# Fitting an antibody to the acidic helices of TnpV

How can a binder grip a surface where glutamates lie among hydrophobic side chains? Covering nonpolar groups releases water favorably, but covering a carboxylate is costly unless new polar partners replace that water. This largely helical site on the TnpV protein from Micromonosporaceae poses both problems to an antibody Fv.

Target: MNQYGSQAKRYWQKNLPRQYGQIEDPVAFFGEMGEAMAEQIDELSRQIAGPDQPGEGYLGKLGRLQMARVEAETEVMRELLPQPEDAQQVEGDPAA

Starting Fv: VH: QVQLVQSGAEVKKPGASVKLSCKASGFIFGLKRMSWVRQAPGQGLEWMGEIRFRFGITNYAQKFQGRVTITADTSTSTAYMELSSLRSEDTAVYYCARAVLEVFLPKRFKLVYPFDSWGQGTLVTVSS VL: DIQMTQSPSSLSASVGDKVTITCHASQGSRYYFAWYQQKPGKAPKPLIYAPSTPQSGVPSRFSGGGSGADYTLTISSLQPEDFATYYCQQYYKFSYTFGQGTKVEIK

Here is the predicted structure of the unmutated complex.
């Protein structure tokens, strides 16, 4: 299980315990999720980073690639980890 | 409720370009992916490309690489698709569609990206 | 590059018949298939997320099945409103692919 699968597993255990409890084989499930996340992060970070820039030095390029990876990780995590806000606390019962 | 409303029908000559719009309402526009799918008369559905609104990053089907440009304006919740160097075989209805990620339990990890909402379609006719 | 092959390409059936449509991907993936119904002049409508999760409001006569690279859509008792073209779709390697479609016609 890669680092992304481990992070996803911890997120589900903490934030989605009922859904986590329904998973038949958590090791296989989050192992596969971690591989999907790594694949999407690699591709998205490459797209965010873009082509080499004219006059960019080694440290400048390294910084740009590192920023792109952090942004890709944030976006893929946000997309693939279920968010409760859309289902959270729907005010369906007006007191009046 | 989610709504995708597309621009009107267009008639173009070969070699021209067309730019279609798709205005979205009823969801957080910047957090979703939008695709363009076309359908020639009597033919099947053909995916053209997508845009991730947060970064403006696009992925295009190989067939359309170099001819298609997909853009978005998050301030107006509008996606655009431009197709250049039009030919008669580009005559089709063009749809925008919103992709939403779904994760399935309880067996193996599997994802699906269904197009849960579609625009009404825009007919583009390319004729001499 | 993935290819999606539906079978059959078309079929004729009567009201009340059971019909089964299959979809095969040239390469299996961690992504499930989605199924759509399309009537002439209309945008496609989502039906079922494979293996068997129906979209809200989809009649119970529609069911999905399958795994790996092979998926099915079944209509247990065909109704007049079910005469349409059906498409499968998969996301793979950052792109989407549709099957060529299956036209279900009245006999």
């Amino acid at each position: 299980m890669n680092q992304y699968g481990s992070q996803a597993k911890r997120y589900w255990q903490k934030n989605l315990p009922r859904q986590y409890g329904q998973i038949e084989d958590p090791v296989a499930f989050f192992g596969e999720m971690g591989e999907a996340m790594a694949e999407q992060i690699d591709e998205l970070s490459r797209q965010i980073a873009g082509p080499d820039q004219p006059g960019e030095g080694y440290l400048g390029k390294l910084g740009r690639l590192q920023m792109a990876r952090v942004e890709a990780e944030t976006e893929v995590m946000r997309e693939l980890l279920p968010q409760p806000e859309d289902a959270q606390q729907v005010e369906g019962d007006p007191a009046a | 409720q989610v709504q995708l409303v597309q621009s009107g029908a267009e008639v173009k000559k070969p070699g021209a370009s067309v730019k279609l719009s798709c205005k979205a309402s009823g969801f957080i526009f910047g957090l979703k992916r939008m695709s363009w799918v076309r359908q020639a008369p009597g033919q099947g559905l053909e995916w053209m490309g997508e845009i991730r609104f947060r970064f403006g990053i696009t992925n295009y089907a190989q067939k359309f690489q170099g001819r298609v440009t997909i853009t978005a304006d998050t301030s107006t919740s509008t996606a655009y698709m431009e197709l250049s160097s039009l030919r008669s075989e580009d005559t089709a209805v063009y749809y925008c569609a919103r992709a939403v990620l779904e994760v399935f339990l309880p067996k193996r990890f599997k994802l699906v990206y269904p197009f849960d909402s579609w625009g009404q379609g825009t007919l583009v006719t390319v004729s001499s | 590059d993935i290819q999606m092959t539906q079978s059959p390409s078309s079929l004729s059936a009567s009201v009340g018949d059971k019909v089964t449509i299959t979809c095969h991907a040239s390469q299996g993936s961690r992504y499930y298939f989605a199924w759509y119904q399309q009537k002439p002049g209309k945008a496609p409508k989502p039906l079922i997320y494979a293996p068997s999760t129906p979209q809200s409001g989809v009649p119970s006569r529609f069911s999905g099945g399958g795994s790996g690279a092979d998926y099915t859509l079944t209509i247990s008792s065909l109704q007049p409103e079910d005469f349409a073209t059906y498409y499968c779709q998969q996301y793979y390697k950052f792109s989407y692919t549709f099957g060529q479609g299956t036209k279900v016609e009245i006999k």

All structures and binding effects here come from calculation, with none measured. Numbering is sequential along each chain. Antibody residues are marked VH or VL, and unmarked residues belong to the target. Each step mutates the reference, the best design so far, and is compared with it.

## CDR-H3 and the neighboring loops

Problem 1. What happens with proline in place of VH Leu101, lysine in place of VH Glu102 and glycine in place of VH Pro106?

Solution. Predicted affinity rises sharply, and this design becomes the reference. In CDR-H3, VH Pro101 keeps leucine's contacts with Glu79 and Leu80, while VH Gly106 gives up a backbone hydrogen bond to Glu24. VH Tyr113 switches its hydrogen bond from Glu79 to Gln40. VH 102 has no lasting contact either way, though a positive charge may suit the acidic surface. Loop shape and charge are both plausible causes.

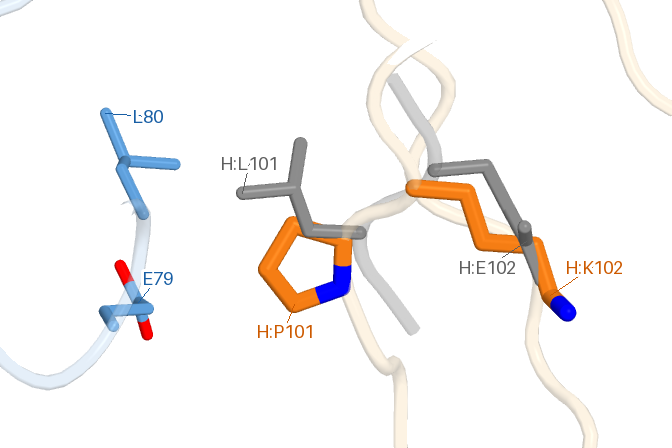
Proline in place of VH Leu101 and lysine in place of VH Glu102 near Glu79 and Leu80, with old side chains gray, new ones orange and target residues blue. Each close-up shows one of several predicted models, with close polar atoms joined by dashes; the discussion ignores those that don't recur across predictions.

Problem 2. What follows from lysine in place of VH Asn59, tyrosine in place of VH Lys107 and asparagine in place of VL Tyr91?

Solution. Predicted affinity falls. VH 59, in CDR-H2, trades a hydrogen bond to Gln47 for a salt bridge with Glu43. VH Tyr107 still rests against Glu24 but lacks lysine's complementary charge, and VL 91 loses its faint contact with Gln40. The pose also shifts, so the new salt bridge cannot be judged alone.

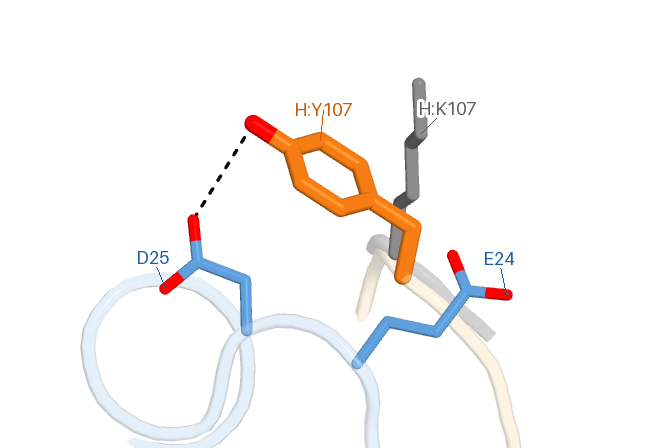
Tyrosine in place of VH Lys107, with Glu24 and Asp25.

Problem 3. How does the Fv respond to glutamate in place of VH Lys32, phenylalanine in place of VH Arg52 and tryptophan in place of VL Arg30?

Solution. The fall in predicted affinity is large, and no reliable binding arrangement emerges. In the reference, VH Lys32 (CDR-H1) hydrogen-bonds to the Arg78 backbone, VH Arg52 (CDR-H2) pairs with Glu75 and Glu79, and VL Arg30 (CDR-L1) pairs with Glu39. Removing these positive charges and adding a negative one probably spoils the electrostatic match.

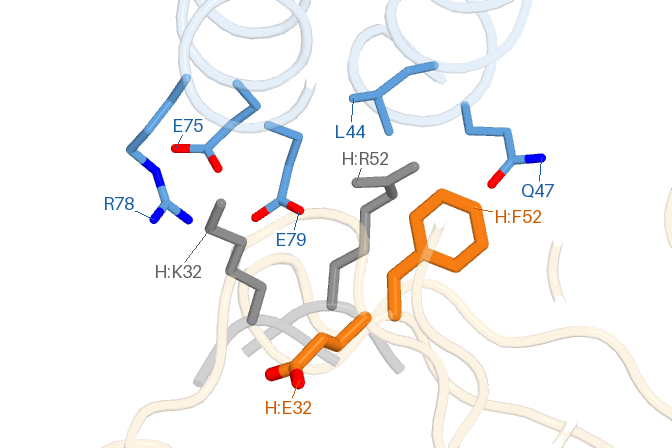
Phenylalanine in place of VH Arg52 and glutamate in place of VH Lys32, with Leu44, Glu75, Arg78 and Glu79.

Problem 4. What comes of leucine in place of VH Gly106, alanine in place of VH Tyr113 and isoleucine in place of VL Tyr31?

Solution. Predicted affinity falls steeply. Both tyrosines, in CDR-H3 and CDR-L1, hydrogen-bond to Gln40, which their nonpolar replacements cannot do. VH Leu106 only grazes Phe29 and may restrict a backbone that glycine leaves free.

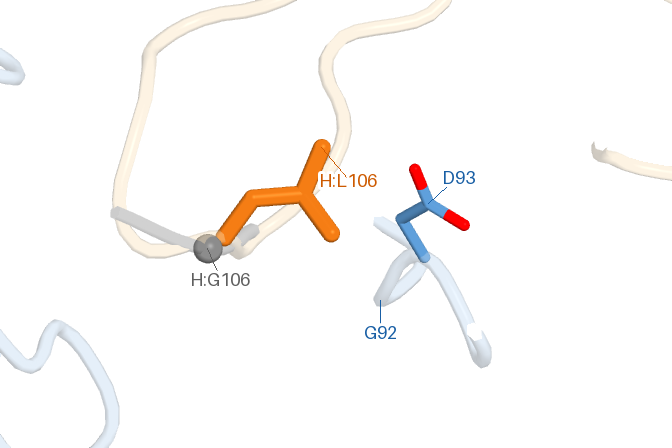
Leucine in place of VH Gly106, with Gly92 and Asp93.

## The faces around Ile48, Glu32 and Glu79

Problem 5. What is the effect of tyrosine in place of VH Phe55, leucine in place of VH Pro101 and tyrosine in place of VH Arg108?

Solution. Predicted affinity falls. At VH 55 in CDR-H2, tyrosine keeps phenylalanine's contact with Glu75 but leaves Ile48 and Glu71, perhaps because its hydroxyl fits poorly. VH Tyr108 cannot form arginine's salt bridge with Glu32. VH Leu101 meets the same partners as proline, but VH Leu111 loses Leu80 and VH Tyr113 loses Gln40, suggesting a rearranged CDR-H3.

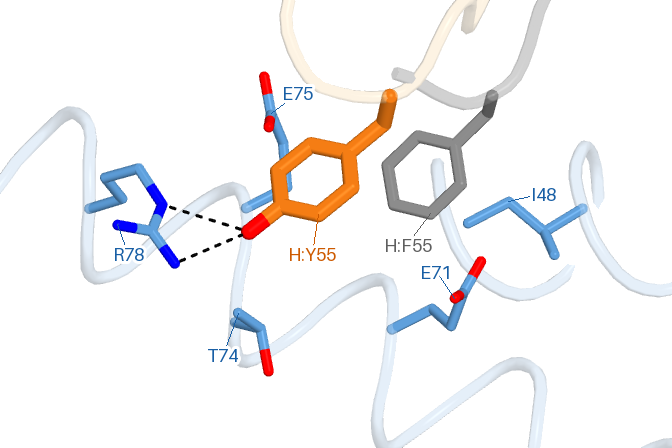
Tyrosine in place of VH Phe55, with Ile48, Glu71 and Glu75.

Problem 6. What results from valine in place of VH Phe104, lysine in place of VH Arg108 and serine in place of VL Arg30?

Solution. This combination makes predicted affinity fall. VL Ser30 is short and uncharged, and it loses arginine's hold on the Glu32 backbone, Ala36 and Glu39. VH Lys108 keeps the charge but loses the Glu32 salt bridge. VH 104, in CDR-H3, merely brushes Phe29 before and after, so the lost polar contacts offer the clearer explanation.

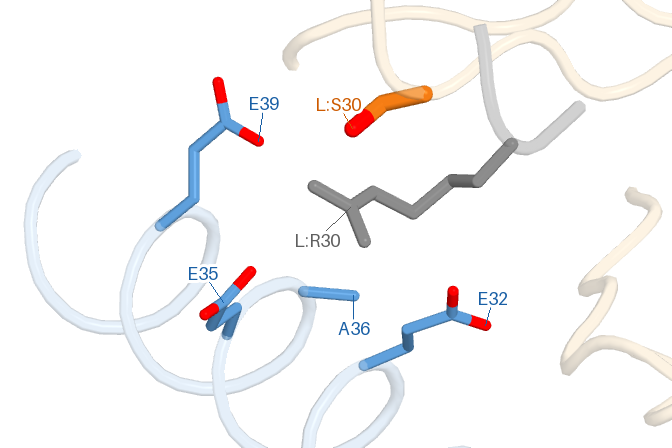
Serine in place of VL Arg30, with Glu32, Glu35, Ala36 and Glu39.

Problem 7. What happens with tryptophan in place of VH Arg33, asparagine in place of VH Phe55 and methionine in place of VH Phe104?

Solution. Predicted affinity falls, and the Fv adopts a different pose. None of the new residues holds a lasting contact. CDR-H1 loses the salt bridge from VH Arg33 to Glu79, and small, polar VH Asn55 cannot replace the ring covering Ile48, Glu71 and Glu75. Either loss might unseat the antibody.

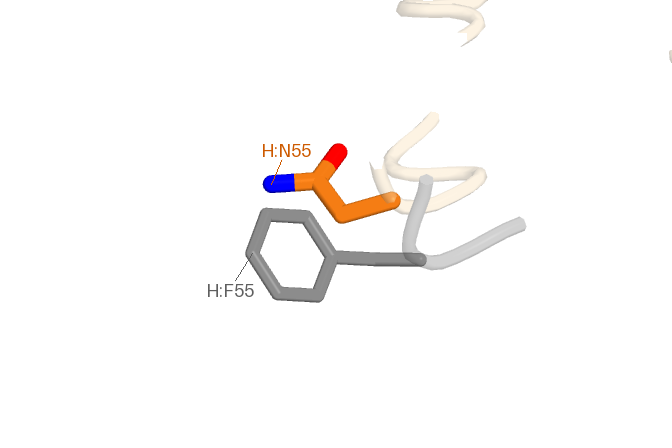
Asparagine in place of VH Phe55, with the old binder overlaid on the new pose and no target residue near enough to draw.

Problem 8. How does the design fare with serine in place of VH Lys32, arginine in place of VH Pro101 and valine in place of VH Phe104?

Solution. Predicted affinity falls a long way. VH Arg101 retains proline's contacts, adds a hydrogen bond to the Glu79 backbone and pairs with Asp86. However, VH Ser32 loses lysine's hold on Arg78, and VL Tyr31 releases Gln40. VH Val104 still skims Phe29. Those losses, or a less constrained CDR-H3, may outweigh the new bonds.

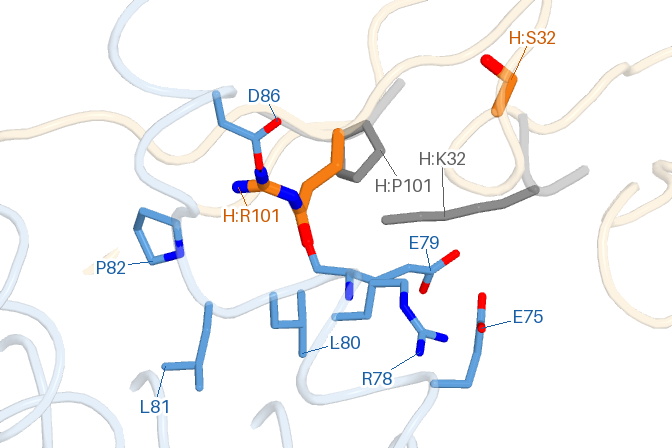
Arginine in place of VH Pro101 and serine in place of VH Lys32, with Arg78, Glu79, Leu80 and Asp86.

## The VL loops and the patch around Glu75

Problem 9. What follows from proline in place of VH Lys107, aspartate in place of VL Ser52 and asparagine in place of VL Phe94?

Solution. Predicted affinity rises, and these mutations join the reference. In CDR-L3, VL 94 exchanges a ring lying against Gln40, Glu43, Leu44 and Gln47 for an amide that hydrogen-bonds to Glu43, which may suit this mostly polar patch. VH Pro107 makes less contact with Glu24, and VL 52 in CDR-L2 stays off the target. Elsewhere, VH Arg54 gains a salt bridge with Glu75 and VL Arg30 one with Glu35, while VH Arg108 loses its own with Glu32. No mutation can be credited alone.

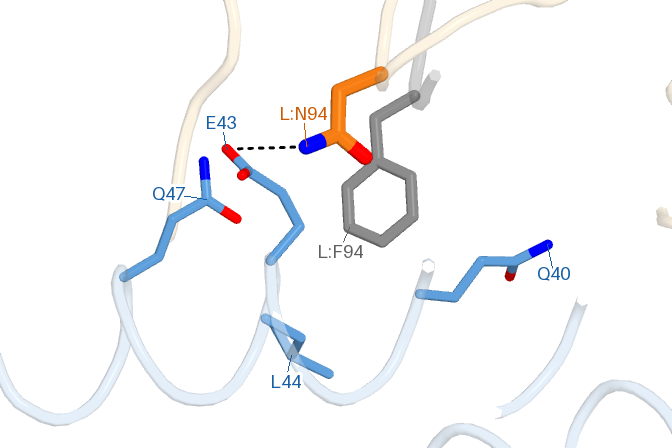
Asparagine in place of VL Phe94, with Gln40, Glu43, Leu44 and Gln47.

Problem 10. What comes of asparagine in place of VH Leu31, lysine in place of VH Arg54 and arginine in place of VL Tyr96?

Solution. Predicted affinity falls. VH Lys54, in CDR-H2, loses arginine's salt bridges with Glu71 and Glu75 yet remains near the like charge of Arg78. VH Asn31 gains only glancing contacts, while neighboring VH Lys32 stops resting against Arg78 and Glu79. VL 96, in CDR-L3, has no lasting target contact, so any effect there is probably indirect.

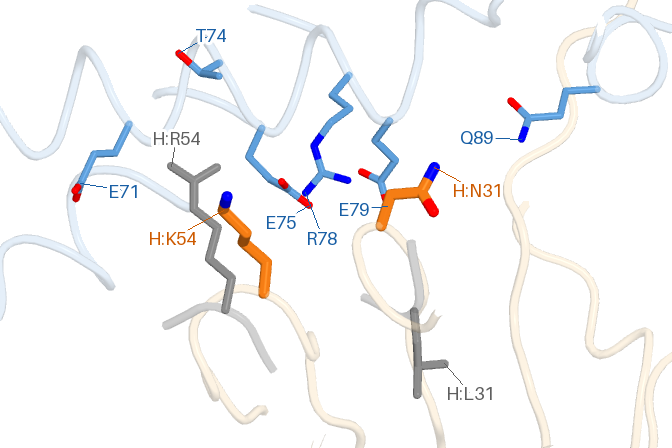
Lysine in place of VH Arg54 and asparagine in place of VH Leu31, with Glu71, Glu75, Arg78 and Glu79.

Problem 11. What is the effect of lysine in place of VH Arg108, threonine in place of VL Ser95 and arginine in place of VL Tyr96?

Solution. A large fall in predicted affinity follows. The mutated residues' contacts do not explain it: VH 108 only skims Phe29, and both VL positions stay off the target. Elsewhere, VH Arg52 loses Glu75, and VL Arg30 loses Ala36 and Glu39. VL Arg96, shared with step 10, may disturb how the loops are supported.

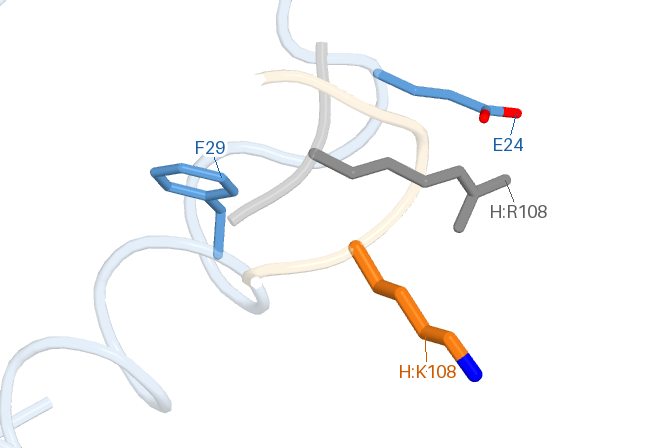
Lysine in place of VH Arg108, with Glu24 and Phe29.

Problem 12. What results from asparagine in place of VH Leu31, isoleucine in place of VH Met34 and lysine in place of VH Arg54?

Solution. Predicted affinity holds about steady, and the reference stays. In a shifted pose, VH Lys54 keeps the Glu75 salt bridge but not the one with Glu71, and VH Asn31 settles against Arg78. VH 34 remains off the target. The mutations shared with step 10 are tolerated here, casting further suspicion on VL Arg96, although VH Ile34 could be compensating.

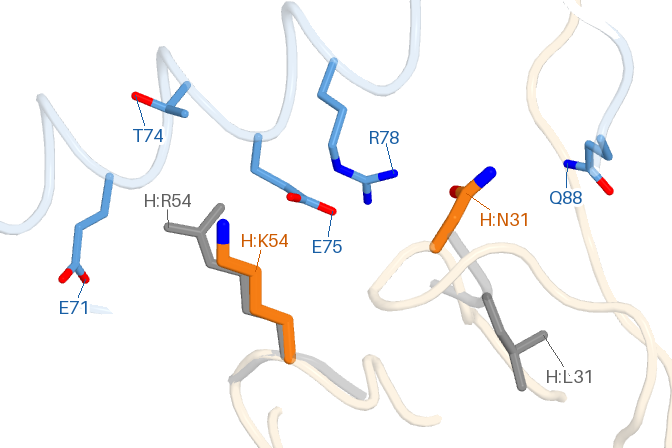
Lysine in place of VH Arg54 and asparagine in place of VH Leu31, with Glu71, Glu75 and Arg78.

## CDR-H1, CDR-H2 and the CDR-H3 tip

Problem 13. What happens with asparagine in place of VH Arg54, lysine in place of VH Gly106 and tryptophan in place of VH Lys110?

Solution. Predicted affinity falls sharply. Neutral VH Asn54 offers a hydrogen bond to Glu75 where arginine forms salt bridges with Glu71 and Glu75. VH Lys106 gains nothing over glycine's slight contact with Phe29, and VH 110 stays off the target. VL Arg30 and VL Tyr31 also lose contacts. Lost charge pairing or an altered CDR-H3 shape could be responsible.

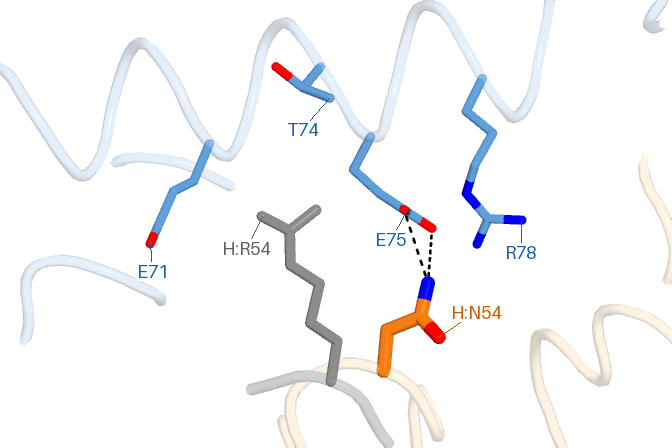
Asparagine in place of VH Arg54, with Glu71, Glu75 and Arg78.

Problem 14. How does the Fv respond to leucine in place of VH Ile57, leucine in place of VH Pro107 and serine in place of VL Asp52?

Solution. Predicted affinity is essentially unchanged, so the reference is kept. VH Leu57, similar in size and hydrophobicity to isoleucine, still covers Gln47 and Ile48. The other positions remain peripheral, suggesting that neither VH Pro107 nor VL Asp52 is essential. VL Asn94 loses its bond to Glu43 and VL Arg30 its bridge to Glu35, without evident cost.

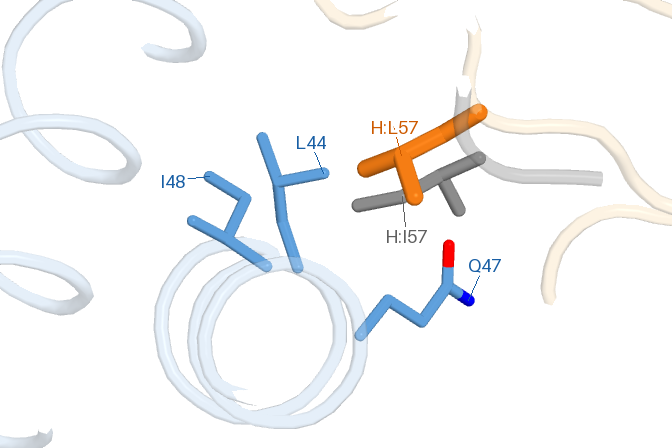
Leucine in place of VH Ile57, with Leu44, Gln47 and Ile48.

Problem 15. What follows from asparagine in place of VH Lys32, leucine in place of VH Phe104 and serine in place of VL Arg30?

Solution. Predicted affinity falls steeply. VH Asn32 loses Arg78 and Glu79, VL Ser30 loses Glu35, Ala36 and Glu39, and VH Leu104 no longer brushes Phe29. As the pose shifts, VH Arg33 releases Glu79 and VH Arg52 releases Glu75. The long, basic side chains may help position their neighbors.

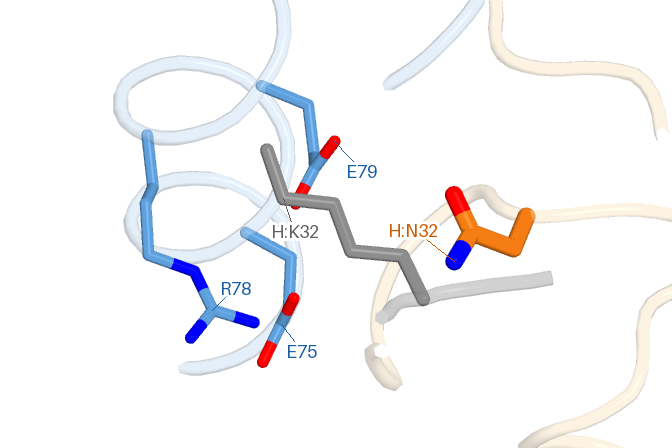
Asparagine in place of VH Lys32, with Glu75, Arg78 and Glu79.

## What this target wants from a binder

The best design comes from step 9 and carries VH Pro101, VH Lys102, VH Gly106, VH Pro107, VL Asp52 and VL Asn94. Its predicted affinity is far above that of the starting Fv, and its modelled interface is moderately confident.

Final Fv: VH: QVQLVQSGAEVKKPGASVKLSCKASGFIFGLKRMSWVRQAPGQGLEWMGEIRFRFGITNYAQKFQGRVTITADTSTSTAYMELSSLRSEDTAVYYCARAVPKVFLGPRFKLVYPFDSWGQGTLVTVSS VL: DIQMTQSPSSLSASVGDKVTITCHASQGSRYYFAWYQQKPGKAPKPLIYAPDTPQSGVPSRFSGGGSGADYTLTISSLQPEDFATYYCQQYYKNSYTFGQGTKVEIK

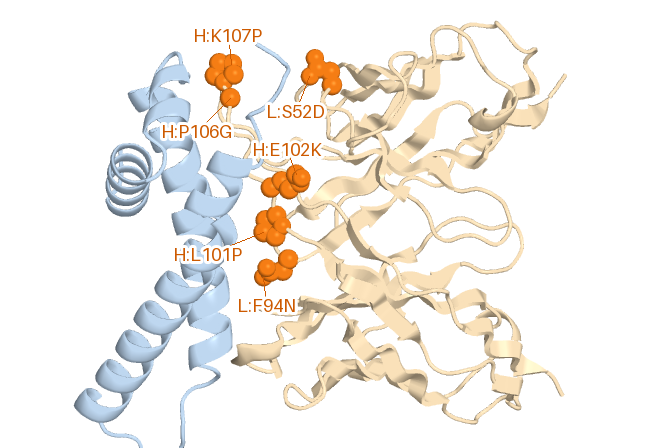
The whole final complex, with the target pale blue, the Fv pale orange and side chains that differ from the start as orange spheres.

Because mutations come in groups, preferences at single positions are inferences. The predictions favor long, basic side chains facing the glutamates: VH Arg33 and VH Arg52 at Glu79, VH Arg52 and VH Arg54 at Glu75, and VL Arg30 at Glu35 and Glu39. Lysine can serve at VH 54, and VH Lys32 holds the Arg78 backbone.

Hydrophobic contact comes from VH Phe55 and isoleucine or leucine at VH 57 over Ile48, VH Val103 and VH Leu105 at Trp12, VH Phe109 at Phe29 and Met33, and VH Pro101 and VH Leu111 at Leu80. Hydrogen-bonding side chains suit the polar patch, with VH Tyr113 and VL Tyr31 at Gln40, VH Asn59 at Gln47 and VL Asn94 near Glu43.

The predictions argue against stripping away the basic contacts, adding polar groups at VH 55, putting a large side chain at VH 106 or placing arginine at VL 96. Every design that replaces VH Phe104 or VH Arg108 also falls in predicted affinity, so even residues that scarcely meet the target in the final model deserve caution.